# An antibody Fv meets a Pseudomonas GapS6a family protein

The target, a GapS6a family protein from Pseudomonas: MDFITTGLIASSVYDILKAGLKVTSGELTKRLTRWLKEDVITQALVSEINTLGINDDMSEKAISERLKQSKNISDILDKINSSPAITQSKFNDITQNHSGNGDNIAGNIITINHK

The starting antibody Fv: VH: QVQLQESGPGLVKPSETLSLTCTVSGGSITGGLYDWGWIRQPPGKGLEWIGSILSSGKPNYNPSLKSRVTISVDTSKNQFSLKMNSMTAADTAVYYCARGDYLLSAETIKIIGKYFDYWGQGTLVTVSS VL: QSALTQPPSVSGAPGQRVAISCTGSSANIGAGYGVHWYQQLPRTAPKLLIYGNNKRPSGVPDRFSGSQSGTSASLVITGLQPEDEADYFCQSYDDKLKAAVFGTGTKVTVL

Backbone model:
């Protein structure tokens, strides 16, 4: 139900480009705040999106199809989406630990957050 | 399908710099949401995380080792590397490279962990005069 | 002092159940960082066995299971097999140390 999809990303990218803006982490986060909670995840998405040759002449559908062709985007979305599915048993676990804030030192979060 | 392979000298003299390279095959070091790590294990002892690096070149180091460690990435060769200065006998260990993958919280969608899902075979580095 | 403590060894006969504890603190497991487990057969690299407290990667038998509660975690092996004789390490993240931390390791002996 609360899954992020290539369709949602495409809609956001389409709106950003139609507004004459660049697809940046800030612009994408504004539109997808429900799912994009870690700067490093958003930066990975934006980096991948910017490799796909998407431009302001493309329809929302064309953008969505281009995004679907990227394994890297698919893998990132699967990580975001699998958390809800995995934690359907969460009623018995770790609800207090939003603190995966392991450092914003540029990729430190990633390293573990190692990241 | 991803495979990692360490390469470099197996013997380092005290005070010298260790230089190791990890070659990634069966997948690309760029893209996705992974980082690339170095972990070591003294003979008969436990594991110690040395540091990791994003394909963007952004490293993260174990603070206990940070002053003498440099990790770098060469995306064109699909490789990442470790340099460790001022080696001593205490640095004798098997050195592993590994890929780190992320665990996200279901409720907050924040990163709450990273695990190492693919490891190289390891390379023994002996520090001896 | 190690951030994650494990018993040095446990043993069991084939077919039996063994459990390995991983004791952490409020700076790591108690802060909600996931616990991962690795199996290291003699003279080999560690292999991911459990991640995110209780998830098994493809290819890991279901006789391996993990759990977490409070500041501690546990790896359980049921139906113990001779090939399970190995060293086992837990791993998490420590927010004070700003580092990935591995447990002290447990040798499982199959009698």

The site combines helical target residues V40, I41, K79, I80 and S83 with a loop carrying W35 and E38. In the starting design, heavy-chain L33, L54, L104 and I109 cover its hydrophobic parts, while heavy-chain D101 and K110 form salt bridges with target K79 and E38, respectively. Numbering runs sequentially along each chain and follows no antibody scheme.

Every structure and binding outcome here is computed, not measured. Each variant is compared with the reference, meaning the best design so far.

## The CDR-H2 edge

How would heavy-chain L54F change the binder's engagement with the target?

Result: Predicted engagement stays about the same, and the starting design remains the reference. Phenylalanine rests on target V40 just as leucine does, so the larger ring seems to add little. The pose shifts, and heavy-chain A106 loses its contact with target S83.

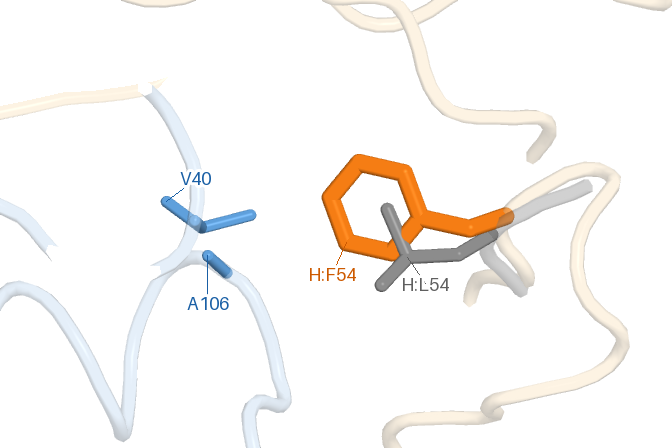
Heavy-chain L54F, with the old side chain in gray, the new one in orange, and target V40 and A106 in blue. The close-ups each come from a single predicted structure, whose polar contacts are dashed; a bond that most other predictions lack is treated as absent in the text.

## In and around CDR-H3

Should heavy-chain E107N/K114E bind worse than the reference?

Result: Yes, it is predicted to bind far worse and is dropped. Neither original residue holds a steady target contact, yet the variant cannot be placed reliably on the target. The contacts do not explain this, though the altered charges might disturb the loop.

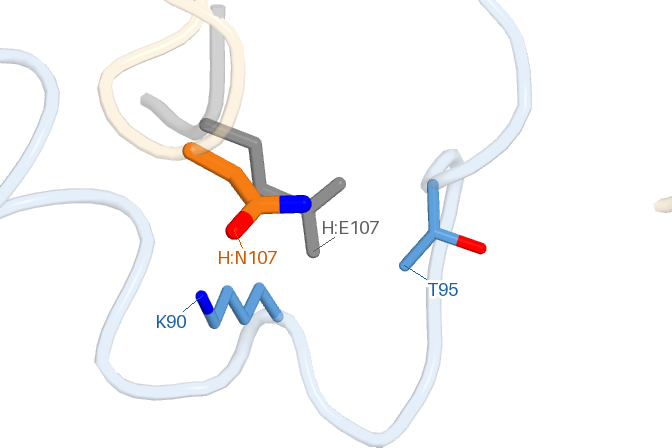
Heavy-chain E107N, shown with target K90 and T95.

Does heavy-chain T30S/G113M bind less well than the reference?

Result: Yes, far less well in the prediction, so the reference stands. Again, neither original residue steadily touches the target, and no convincing pose emerges. Replacing a flexible CDR-H3 glycine may restrict the loop's shape, but that effect cannot be separated from the CDR-H1 change.

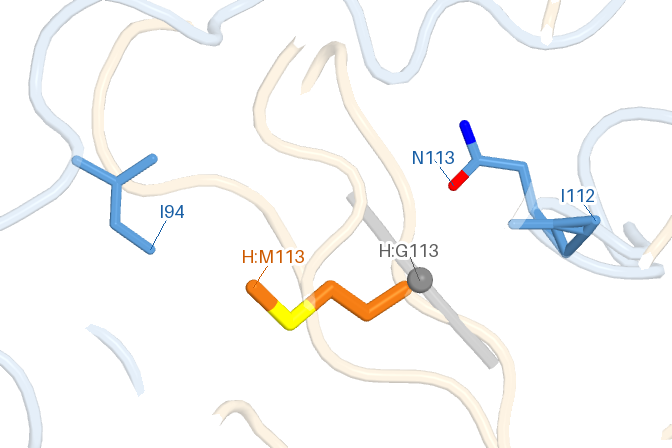
Heavy-chain G113M, shown with target I94, I112 and N113.

How does heavy-chain D101Q/Y102Q bind compared with the reference?

Result: It is predicted to bind far more weakly and is set aside. In the reference, heavy-chain D101 forms a salt bridge with target K79, which heavy-chain Y102 only grazes. The variant has no dependable pose. Neutral glutamine cannot replace the charge pair, a plausible cause, although losing the tyrosine may matter too.

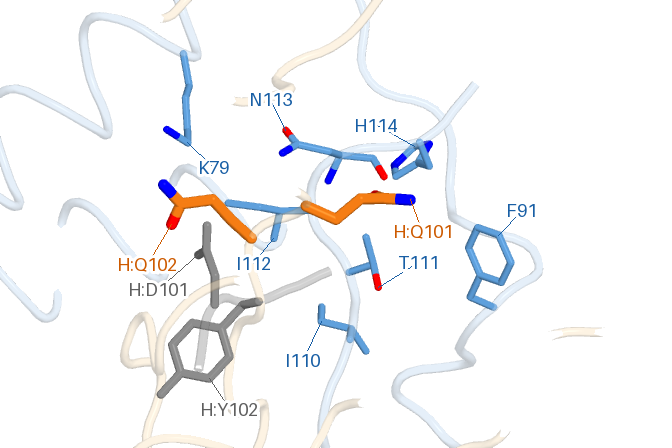
Heavy-chain D101Q/Y102Q, shown with target residues including K79 and F91.

Is heavy-chain I109R better, worse or the same for binding?

Result: Better, by prediction, and it becomes the reference. Isoleucine lies against target W35 and I80. In a different pose, arginine packs against target W35 and K37 and hydrogen-bonds to the backbone of target D2. Its length and polar tip probably let it keep hydrophobic contact while reaching a partner that isoleucine cannot use.

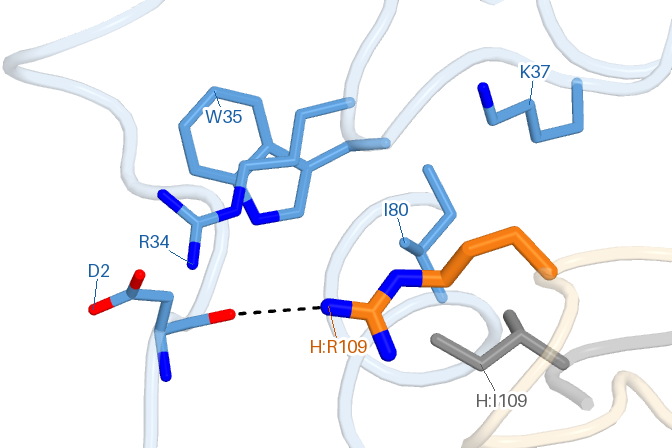
Heavy-chain I109R, shown with target D2, R34, W35, K37 and I80.

## Across the heavy-chain loops

What does heavy-chain L33F/G57L do to engagement with the target?

Result: It strengthens predicted engagement, and both changes are carried forward. In the previous reference, heavy-chain L33 touches target V40, I41, A44 and K79, with a backbone hydrogen bond to K79. As the pose changes, phenylalanine keeps that packing, loses the hydrogen bond and reaches target I109.

In CDR-H2, the new leucine meets target I112, where glycine has no steady partner. Extra hydrophobic contact may explain the gain, but neither change can claim it alone.

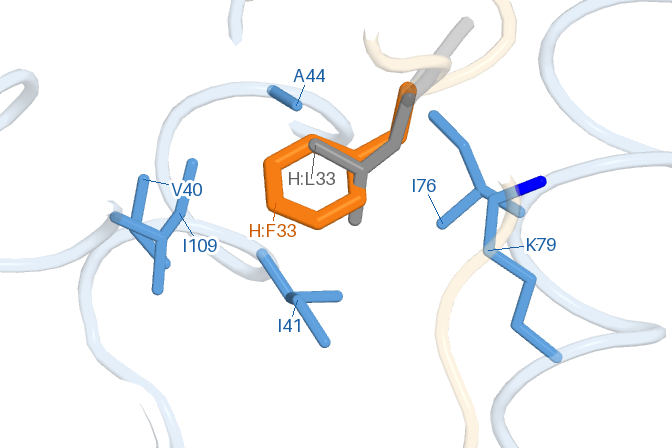
Heavy-chain L33F, shown with target V40, I41, A44, I76, K79 and I109.

Should we expect heavy-chain L54I/R109Y to bind worse than the reference?

Result: No, it is expected to bind better, and it takes over as the reference. Arginine at heavy-chain 109 packs against target W35 and K37 and hydrogen-bonds to the backbones of target D2 and I80. Tyrosine trades those bonds for packing across target R34, W35, K37 and I80. A broad ring plausibly suits this mix of hydrophobic side chains and long arginine and lysine stems.

Meanwhile, heavy-chain position 54 gives up its contact with target I109. The pose shifts, bringing heavy-chain L104 onto target K79 and heavy-chain K110 onto target K37. The improvement belongs to the pair of changes.

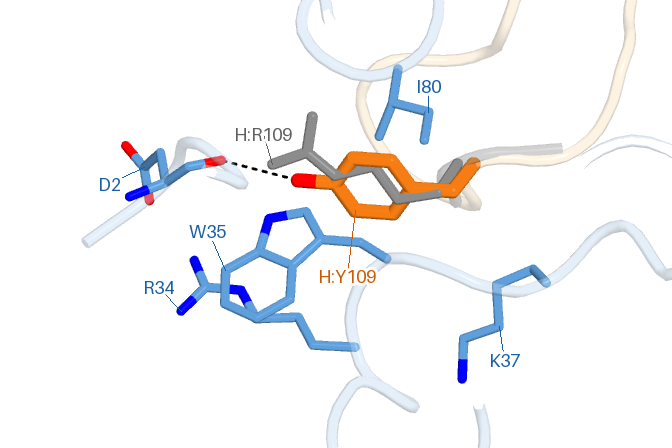
Heavy-chain R109Y, shown with target D2, R34, W35, K37 and I80.

Does heavy-chain Y34T/D101H bind less well than the reference?

Result: Yes, predicted binding is far poorer, and neither change is kept. Heavy-chain Y34 both packs against and hydrogen-bonds to target D75, whereas the shorter threonine makes no lasting contact. Histidine at heavy-chain 101 merely brushes target K79 in place of the salt bridge, and the pose differs. Losing these neighbouring polar anchors together probably accounts for the drop.

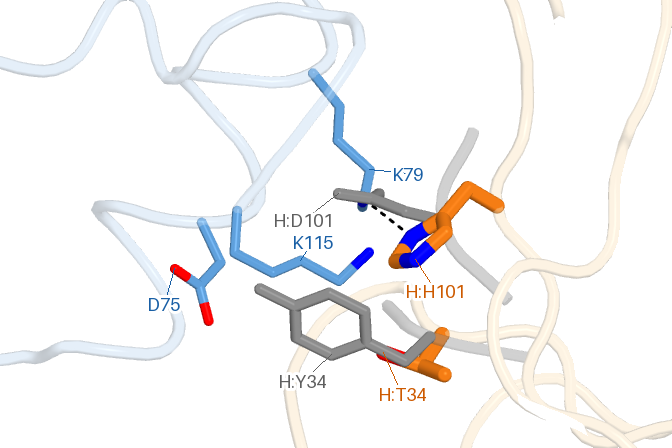
Heavy-chain Y34T/D101H, shown with target D75, K79 and K115.

## CDR-H1 and the target helices

How does heavy-chain G31A/F33V compare with the reference?

Result: Its modelled binding is weaker, so the reference stays. Heavy-chain F33 spans target V40, I41, A44 and K79, while valine, in an altered pose, reaches only I41 and A44. Heavy-chain position 31 remains peripheral: glycine skims target E48 and N72, and alanine only E48. Reduced coverage of the helical patch is a likely cause, though the alanine may contribute.

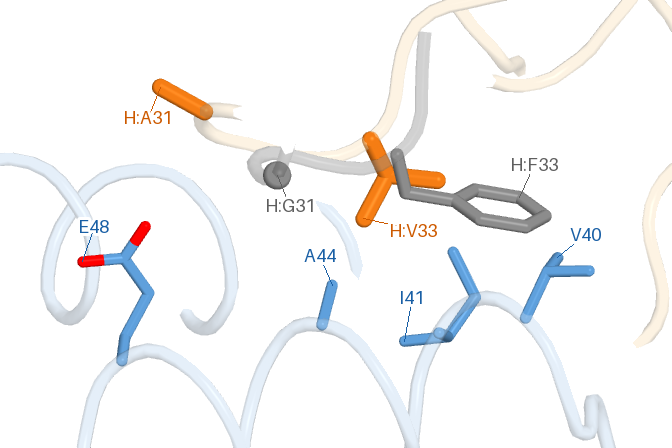
Heavy-chain G31A/F33V, shown with target V40, I41, A44 and E48.

Is heavy-chain T30H better than the reference, worse or the same?

Result: Worse, according to the prediction, and it is not retained. Threonine and histidine both make only glancing contact with target N72. The pose changes, but the local contacts offer no explanation for the loss.

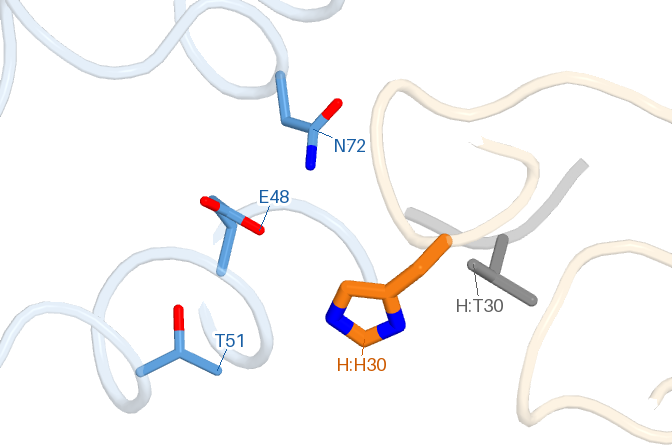
Heavy-chain T30H, shown with target E48, T51 and N72.

How would heavy-chain G32D/Y34Q affect engagement?

Result: It greatly weakens predicted engagement and is discarded. In the reference, the backbone of heavy-chain G32 hydrogen-bonds to target K79, and heavy-chain Y34 holds target D75. The variant's placement is too uncertain to read contacts from. An aspartate near target D75 could be repelled, and glutamine lacks tyrosine's ring, so either change could be responsible.

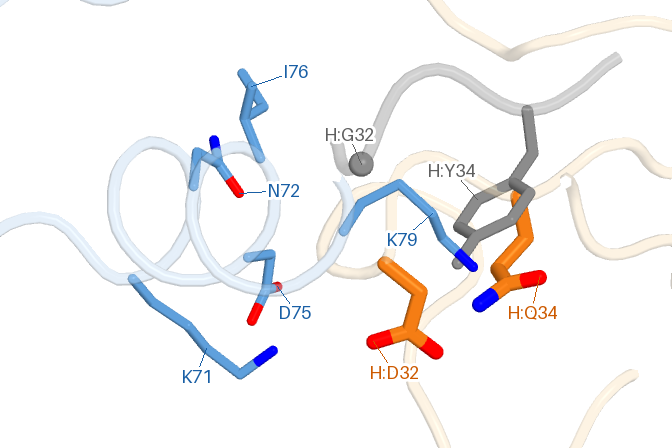
Heavy-chain G32D/Y34Q, shown with target K71, N72, D75, I76 and K79.

Should heavy-chain G32F bind worse than the reference?

Result: Yes, its computed binding is worse, and glycine stays. Phenylalanine gains packing against target D75, but the backbone hydrogen bond to target K79 disappears and the pose changes. This isolated change suggests that having no side chain here helps the loop's backbone approach the helix.

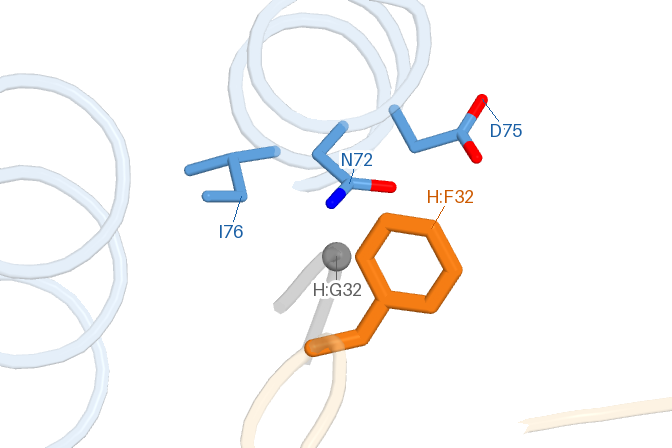
Heavy-chain G32F, shown with target N72, D75 and I76.

Does heavy-chain Y34K/Y109I bind less well than the reference?

Result: Yes, it is predicted to bind far less well and is left behind. Lysine at heavy-chain 34 might seem a natural partner for target D75, yet in the changed pose it has no steady contact. Isoleucine at heavy-chain 109 keeps target K37 but loses R34, W35 and I80. Removing aromatic packing from both the helix and the loop probably drives the decline, in unknown shares.

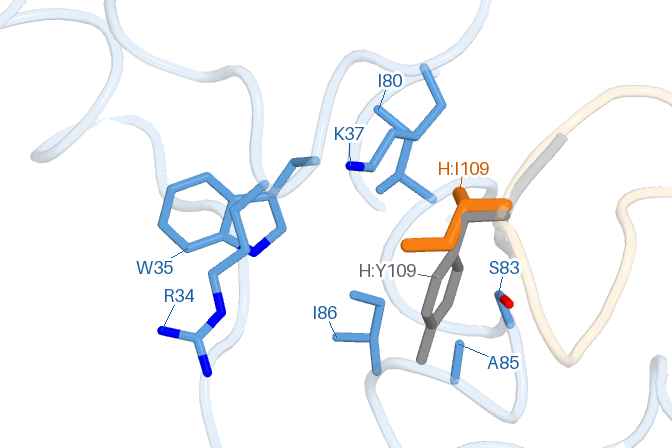
Heavy-chain Y109I, shown with target residues including R34, W35, K37 and I80.

How does heavy-chain T30H/G32Y bind relative to the reference?

Result: It binds more weakly in the model, leaving the reference unchanged. In a different pose, the faint contact at heavy-chain 30 moves from target N72 to S47. Tyrosine at heavy-chain 32 lies against target D75, I76 and K79 but lacks glycine's backbone hydrogen bond. As with G32F, added packing seems not to compensate, although T30H is also unfavorable by itself.

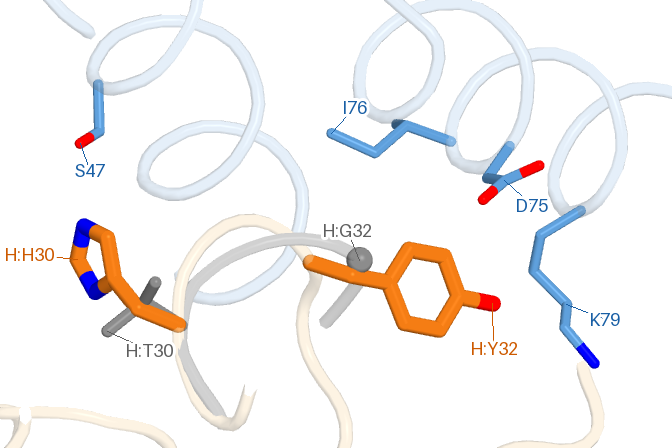
Heavy-chain T30H/G32Y, shown with target S47, D75, I76 and K79.

## The whole interface

The best design overall carries heavy-chain L33F/L54I/G57L/I109Y with the light-chain sequence unchanged. It is predicted to bind far better than the start, and its interface is modelled with confidence.

Its sequence: VH: QVQLQESGPGLVKPSETLSLTCTVSGGSITGGFYDWGWIRQPPGKGLEWIGSIISSLKPNYNPSLKSRVTISVDTSKNQFSLKMNSMTAADTAVYYCARGDYLLSAETYKIIGKYFDYWGQGTLVTVSS VL: QSALTQPPSVSGAPGQRVAISCTGSSANIGAGYGVHWYQQLPRTAPKLLIYGNNKRPSGVPDRFSGSQSGTSASLVITGLQPEDEADYFCQSYDDKLKAAVFGTGTKVTVL

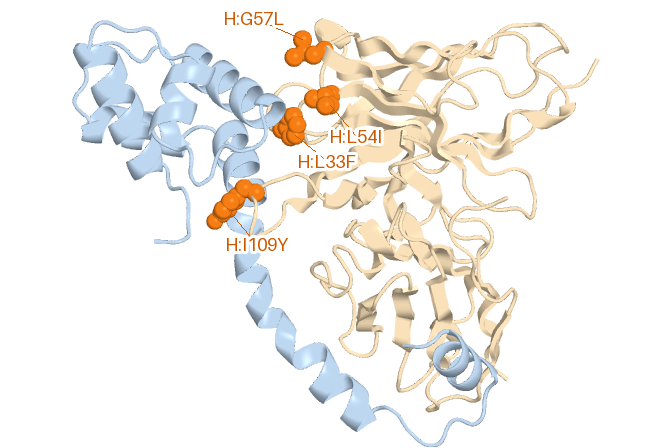
The final complex, with the target in pale blue, the binder in pale orange and the side chains that differ from the start as orange spheres.

The predictions favor an interface carried by CDR-H1 and CDR-H3. Along the target helices, they favor a large hydrophobic residue at heavy-chain 33 over target V40, I41 and A44, and a tyrosine at heavy-chain 34 against target D75. Target K79 is met by the backbone of heavy-chain G32 and the negative charge of heavy-chain D101. At the target loop, a long or broad side chain with a polar tip seems to suit heavy-chain 109, with tyrosine in the best design.

Other contacts are present but never tested by a change. Heavy-chain L104 covers target I41, K79 and I80, heavy-chain A106 touches target S83, and heavy-chain K110 and I111 hold target E38 through a salt bridge and a backbone hydrogen bond. Heavy-chain I54 and L57 make no steady contact in the final model, so their own value is uncertain.

The predictions disfavor bulk at heavy-chain 32 and histidine at 30. On the evidence of paired changes, they also disfavor shrinking heavy-chain 33 or 109, replacing Y34 or removing the charge of D101. Even heavy-chain E107, G113 and K114 call for caution: they have no steady target contact, yet the variants that alter them are predicted to bind far worse.